Minibinder design against sirohydrochlorin cobaltochelatase

The surface the binder covers is a helical stretch of the target and the loops beside it, with hydrophobic side chains lying among polar and charged ones. The target is sirohydrochlorin cobaltochelatase from Candidatus Lokiarchaeota archaeon, possibly a single domain of it, and the binder is an 80-residue minibinder. All structures and binding outcomes here are computer predictions, and none is a measurement.

Target sequence: MKIVIVLAMHGMPPNDFPQKETLDYFMLHSRLENMPGPPSPKMQQQYAELDSKMRNWPRTKENDQYYLTSNEIATVLSNQTSHKVVVGFNEFCSPSLDEAFEEALQLNPDKIIVVTPMMTQGGEHSEKDIPEAIERAKKKNPNIKFSYVWPFDISKIAVFLAEQIKEYY

Starting binder sequence: SLRQDVFVVVDMALKASPANAVDILLEMVKRSIEEGYDEKEVLDIQIEATEYALKTDLSPEGRRKGRELLKKAKEMRARA

The two are predicted to dock like this:
Amino acid sequence: MKIVIVLAMHGMPPNDFPQKETLDYFMLHSRLENMPGPPSPKMQQQYAELDSKMRNWPRTKENDQYYLTSNEIATVLSNQTSHKVVVGFNEFCSPSLDEAFEEALQLNPDKIIVVTPMMTQGGEHSEKDIPEAIERAKKKNPNIKFSYVWPFDISKIAVFLAEQIKEYY
Amino acid sequence: SLRQDVFVVVDMALKASPANAVDILLEMVKRSIEEGYDEKEVLDIQIEATEYALKTDLSPEGRRKGRELLKKAKEMRARA
């Protein structure tokens, strides 16, 4: 059985993205979310252009530590599980969740396992955005098995946190 | 309303990019004045939004920028 892991992260804007365009992005994001009807093609294109520019913005230690740490987690997880790990970001960064699933599928897996370090139940990313992305990928690939590591075992979370706390006694 | 739009953007910025949230607020203020909103109204919103941001867990740089912005906004408002 060939397994590919998708590590689903939220993503962050790079801290050197132009401030005017960051404002434009947030304003368009809010308008698109709150519109009563479909957006104009112009508004959709403006948002798509800014989203693409932000997602493809080069990430460095200086402008996006979150991106680098996400990839470091993926590398360590791959080594510990002996499976390929593909990172996907819900917002702000490439690859998107959809792009991560496309990349994972190109590896011809029998199963895709999705995991996120956003372990707290009740969050929109973990309980809406990730499941919706999984459903989109399932519809396009009905012969591939998908598992979402959710919910986490609270006792195991506490064991991990307690071990970390020991370093601060 | 302008106030509502400012607070939506500030909340998004504080969540996603706290180091830049105050700079994004300033950019929105500049744009609002350029678009013809009343300067006194814009400054009142800026002061309120900056005070709100300073009550959050800003980065040290964001907090420094916020205090400086608040001081300048209050000075400008007093002269308006």

The starting binder meets the target with two helices. On the first, V9, M12, A13 and A16 lie against the target's L23, F26, H29, P13 and F92. On the second, N20, D23, I24, E27, M28 and R31 run along the target from N15 to M27. Each trial makes one swap in the incumbent, the best design so far, and is compared with it.

In trial 1, the A16G variant's predicted affinity for the target increases. Alanine, on the binder's first helix, rests against the target's P13 and F92, whereas glycine only grazes the target's M12 and P13. Elsewhere, binder V9 loses target L23, while binder D5 gains contact with target M27, a hydrogen bond to S30 and a salt bridge with R31. Removing the methyl group may let the helix settle differently, so the benefit could come from those distant contacts. A16G enters the incumbent.

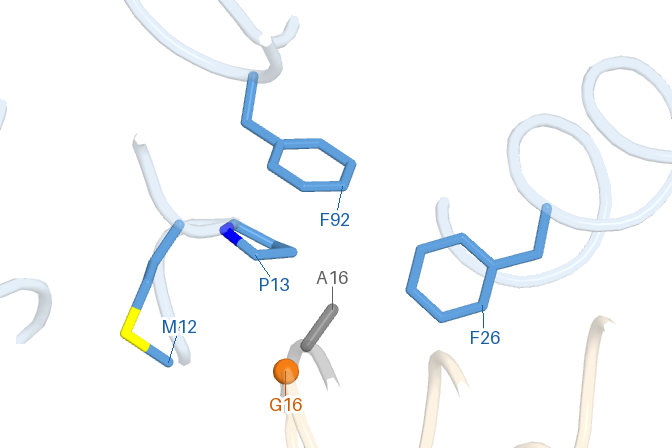
A16G near target M12, P13, F26 and F92, with the old side chain in gray, the new one in orange and target residues in blue. Throughout, dashed lines are the polar contacts of just the one model drawn; some don't hold up in repeat predictions, and the text doesn't count them.

Trial 2 is N20L, and the predicted call is worse. Asparagine, on the binder's second helix, hydrogen bonds to the backbone of target N15 and to Q19, and also leans on Q19. Leucine has no polar group for these bonds and only touches N15. Binder I24 loses target Q19 too, although binder S17 gains target F26. A hydrophobic side chain seems poorly matched to this polar spot, and N20 stays.

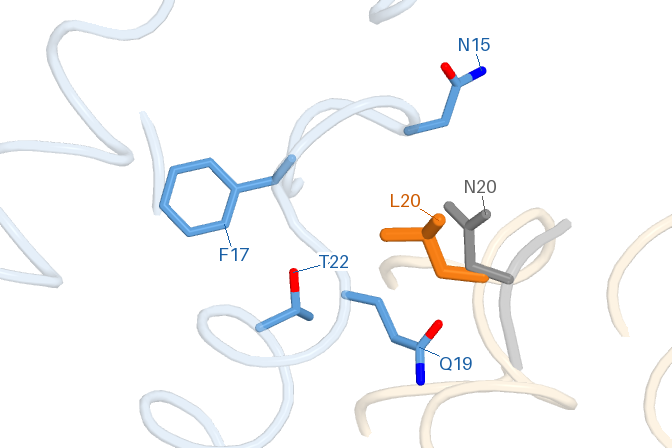
N20L with target N15, F17, Q19 and T22.

Per the run's prediction for trial 3, E35P appears to compromise binding severely. The glutamate makes only glancing contact with target R31, and with proline the model cannot place the binder with confidence. So slight a contact hardly accounts for the drop. More likely, proline disrupts the binder's second helix, since it lacks the backbone NH that helical hydrogen bonding needs. The swap is dropped.

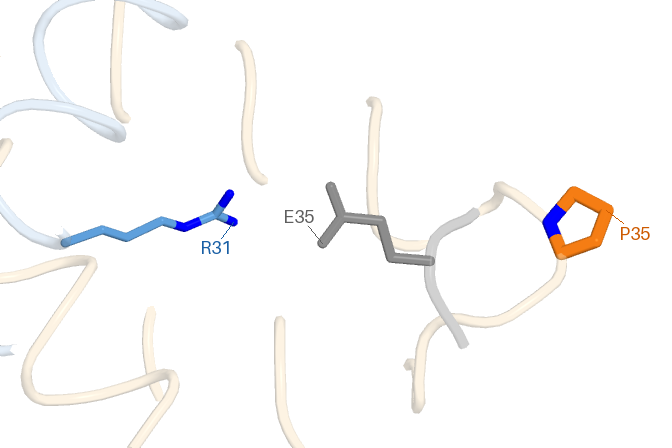
E35P near target R31, with the variant laid onto the earlier design's pose.

Taken on its own in trial 4, N20H appears to disfavor predicted binding. Histidine reproduces what asparagine does, hydrogen bonding to the target's N15 backbone and Q19 while lying against Q19, so the contacts do not explain the result. Read with N20L, it suggests that hydrogen bonding alone is not enough, and that asparagine's compact shape may matter as well. The incumbent keeps N20.

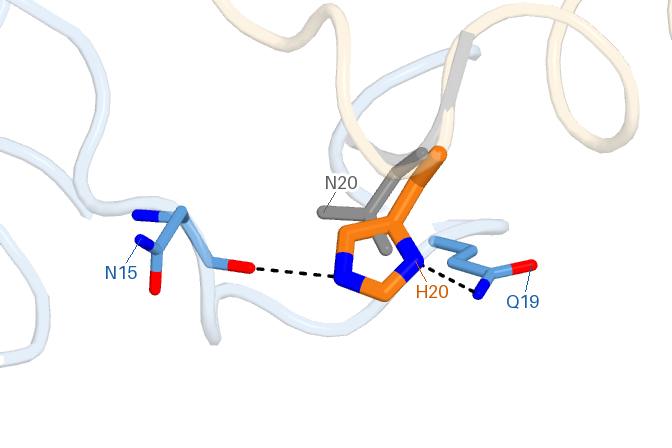
N20H beside target N15 and Q19.

In trial 5, the R31Y variant's computed affinity for the target decreases sharply. The binder's arginine, on the second helix, lies across target L23 and forms a salt bridge with target D24. With tyrosine, no reliable bound arrangement emerges, so there are no new contacts to inspect. Arginine offers both a long aliphatic stem and a positive tip, and a rigid, neutral ring probably cannot serve those two neighbors together. Binder R31 is retained.

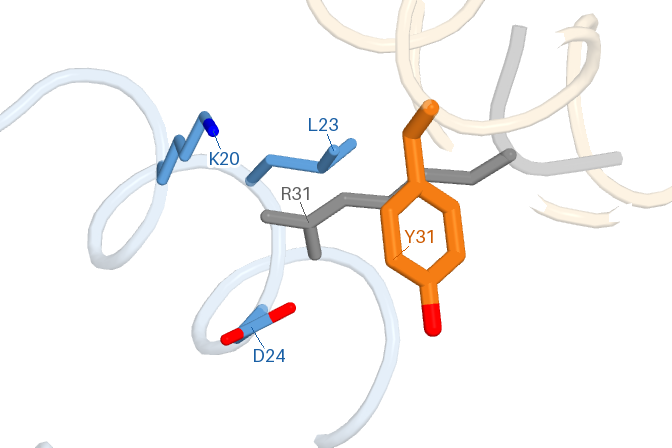
Binder swap R31Y with target K20, L23 and D24.

For D5Y in trial 6, the modelled call is much worse. Aspartate, on the binder's first helix, touches target M27, hydrogen bonds to S30 and pairs with the charge of target R31. Tyrosine lies against all of these and reaches M35, but makes neither polar bond. The binder also shifts: its V9 leaves target F26 and its M12 leaves target H29 and F92, while its S17 finds a hydrogen bond to target Q19. Broader contact apparently does not replace a small acid facing an arginine, and D5 remains.

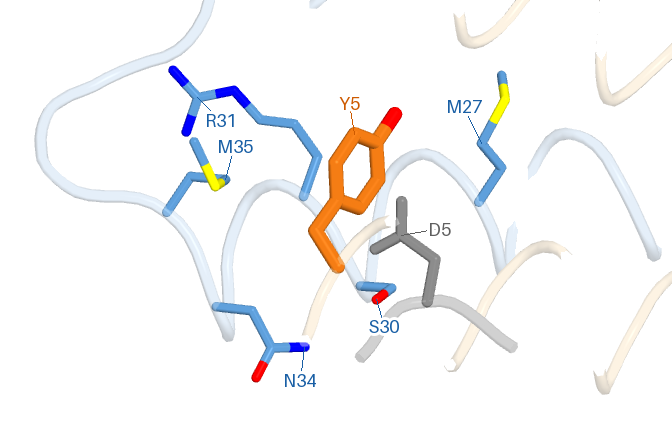
D5Y among target M27, S30, R31, N34 and M35.

Per the run, E27L in trial 7 appears to boost predicted binding. Glutamate on the binder's second helix sits against target K20 and L23, and leucine has the same neighbors. Although a lysine is close, the glutamate makes no salt bridge with it. The position may really be facing hydrocarbon, from L23 and the stem of K20, which leucine can cover without the cost of shielding a charge from water. The incumbent now carries A16G and E27L.

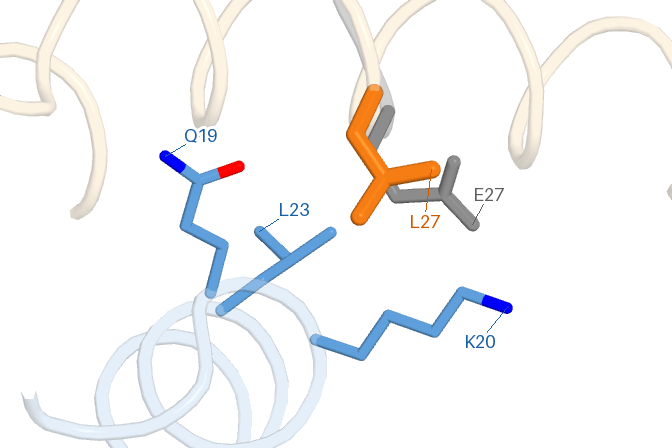
E27L with target Q19, K20 and L23.

Taken on its own in trial 8, Q4S appears to be binding-neutral in the model. Glutamine and serine alike only brush target S30 and N34. This position on the binder's first helix lies at the rim of the interface, where shortening a polar side chain presumably costs little and gains little. The incumbent is unchanged.

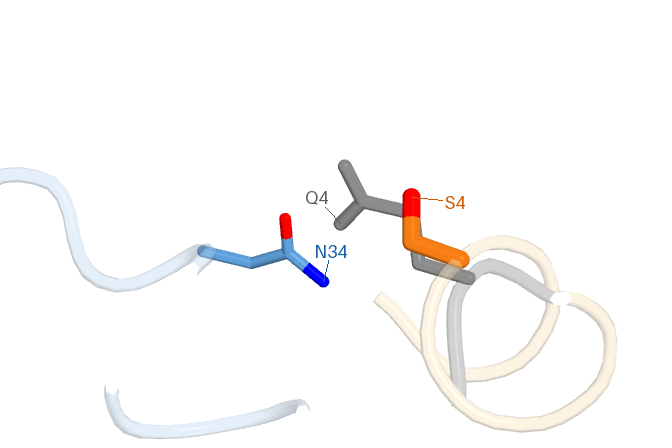
Q4S near target N34.

Trial 9 brings D5Y to the incumbent that contains L27, and the variant's predicted affinity for the target decreases steeply. Tyrosine touches target M27, S30 and R31, but again gives up aspartate's hydrogen bond and salt bridge. A large penalty in both backgrounds strengthens the inference that this site prefers a small, negatively charged side chain to a bulky neutral one. The aspartate stays.

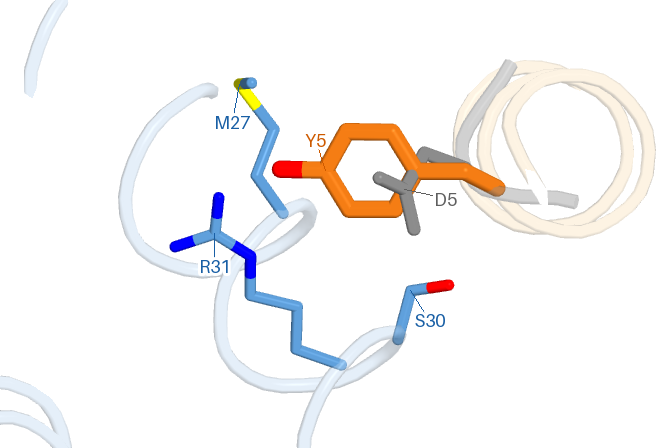
D5Y with target M27, S30 and R31.

Trial 10 is G16Y, and the computed call is better. Where glycine only skims the target's M12 and P13, tyrosine settles against its H10, P13, F26 and F92. All of these carry rings, making a natural setting for an aromatic side chain. Binder V9 trades target F26 for L23, binder S17 gains target F26, and binder L27 gains target Q19. Binder M12 loses target F92, and binder D5 loses its hydrogen bond to target S30, so that bond seems dispensable.

Since both glycine and tyrosine improve on what precedes them, size alone is a poor guide at position 16. One reading is that alanine is large enough to affect how the helix sits but too short to engage the whole cluster of rings. Y16 joins L27 in the incumbent.

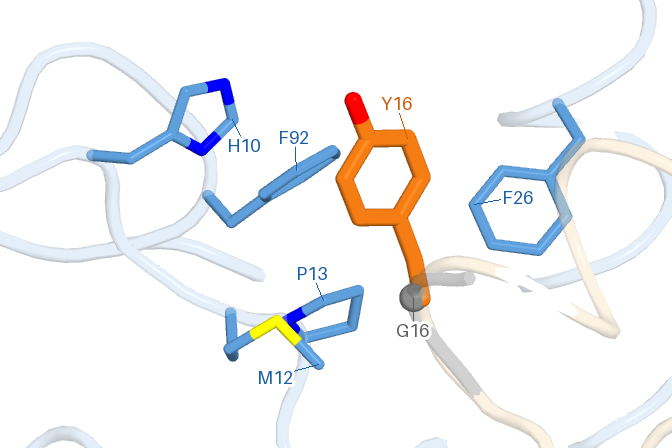
G16Y among target H10, M12, P13, F26 and F92.

Per the run's prediction for trial 11, I24F appears to compromise binding heavily. Isoleucine, on the binder's second helix, fits against target T22 and L23, while phenylalanine keeps T22 but exchanges L23 for Q19. Binder Y16 picks up target M12, yet binder A13 and S17 both lose target F26, and binder N20 loses its hydrogen bond to the target's N15 backbone. The ring is probably too bulky for this spot and levers neighboring residues away from their partners. I24 is kept.

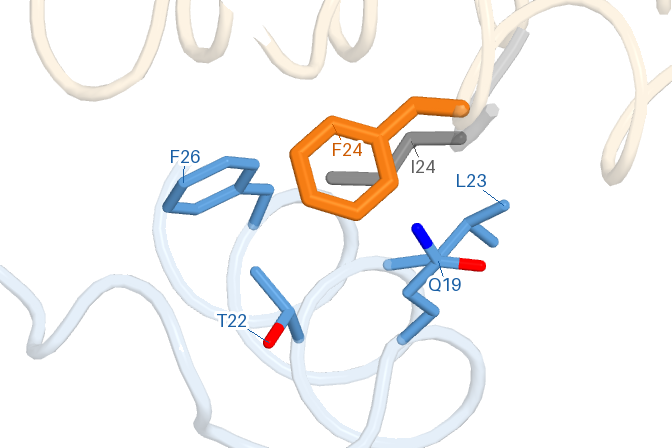
I24F with target Q19, T22, L23 and F26.

Taken on its own in trial 12, A13L appears to be neutral for predicted binding. Leucine on the binder's first helix meets target F26, just as alanine does. Around it, binder V9 moves from target L23 to F26, binder M12 gains target S30 and binder I24 gains target Q19, while binder D5 and S17 lose target M27 and F26 respectively. The gains and losses plausibly cancel, and the incumbent keeps alanine.

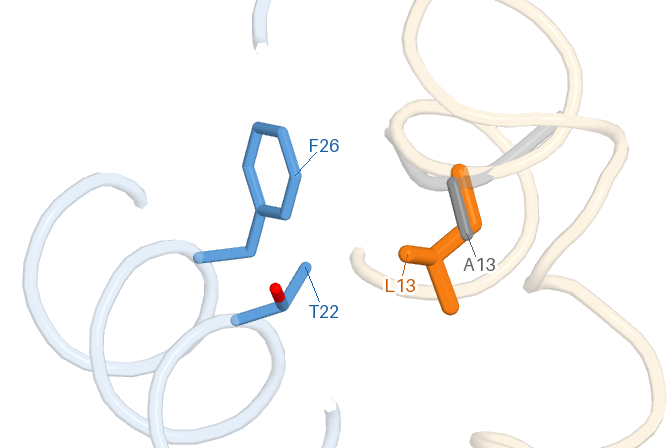
A13L beside target T22 and F26.

In trial 13, the L27Q variant's modelled affinity for the target decreases. In this incumbent, leucine lies against target Q19 and K20, and glutamine holds on to K20 alone. Glutamine resembles the original glutamate without its charge, so the preference for leucine over both points to nonpolar character as the useful property, beyond simply removing an acid. L27 stays.

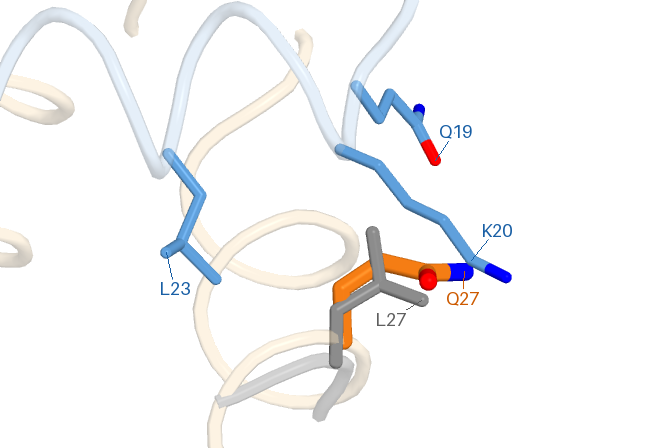
L27Q with target Q19, K20 and L23.

For A13M in trial 14, the predicted call is worse. Methionine keeps alanine's contact with target F26 and extends to T22. Binder V9, Y16 and I24 gain target F26, M12 and Q19 respectively, and binder S17 loses target F26. That loss also occurs with leucine, so the contacts give no clear explanation. Extra bulk brings no predicted benefit in either trial, and methionine's longer, more flexible chain may be harder to accommodate. A13 remains.

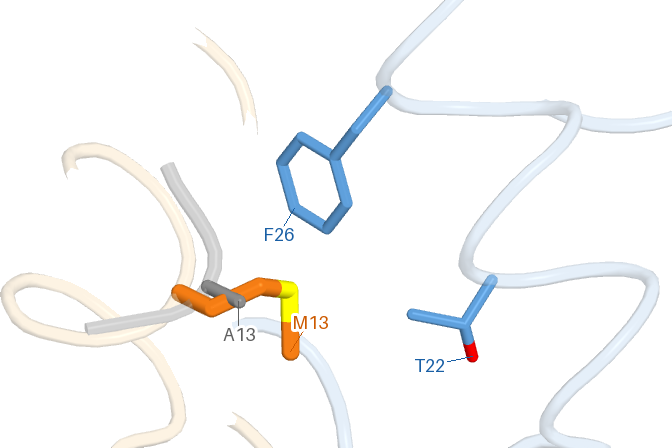
A13M beside target T22 and F26.

Per the run, D23N in trial 15 appears to be neutral for computed binding. Aspartate on the binder's second helix touches target Q19 and hydrogen bonds to it, while asparagine keeps the contact without the bond. Neither that bond nor the negative charge seems to contribute much, perhaps because water can satisfy these groups about as well. The incumbent keeps D23.

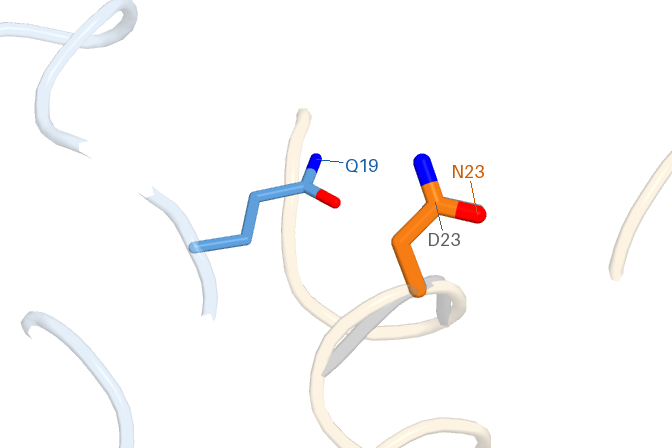
D23N beside target Q19.

The best design overall is the incumbent from trial 10, which differs from the start by A16Y, reached by way of glycine, and E27L. Its predicted binding is far better than that of the starting design, and its interface is modelled with confidence.

Final binder sequence: SLRQDVFVVVDMALKYSPANAVDILLLMVKRSIEEGYDEKEVLDIQIEATEYALKTDLSPEGRRKGRELLKKAKEMRARA

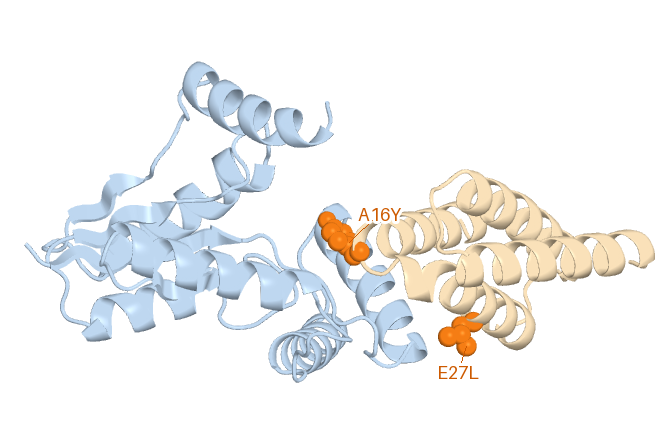
The whole final complex, with the target in pale blue, the binder in pale orange and the side chains that differ from the start as orange spheres.

For this target, the predictions favor a hydrophobic center with specific polar partners around it. They favor tyrosine at binder position 16, among the target's H10, P13, F26 and F92, and nonpolar leucine at 27, against the target's Q19 and K20. Binder I24 suits target T22 and L23, and alanine at binder position 13 is enough for target F26. Binder V9, M12 and M28 complete the hydrophobic face, though no trial varies them. The favored polar residues are binder D5 opposite target R31, binder R31 opposite target D24, and binder N20 at the target's N15 backbone and Q19. Binder positions 4 and 23 tolerate the conservative swaps tried. The predictions argue most strongly against aromatic replacements at binder positions 5, 24 and 31 and a helix-breaking proline at 35, and also against leucine or histidine at 20, methionine at 13, and glutamate or glutamine at 27.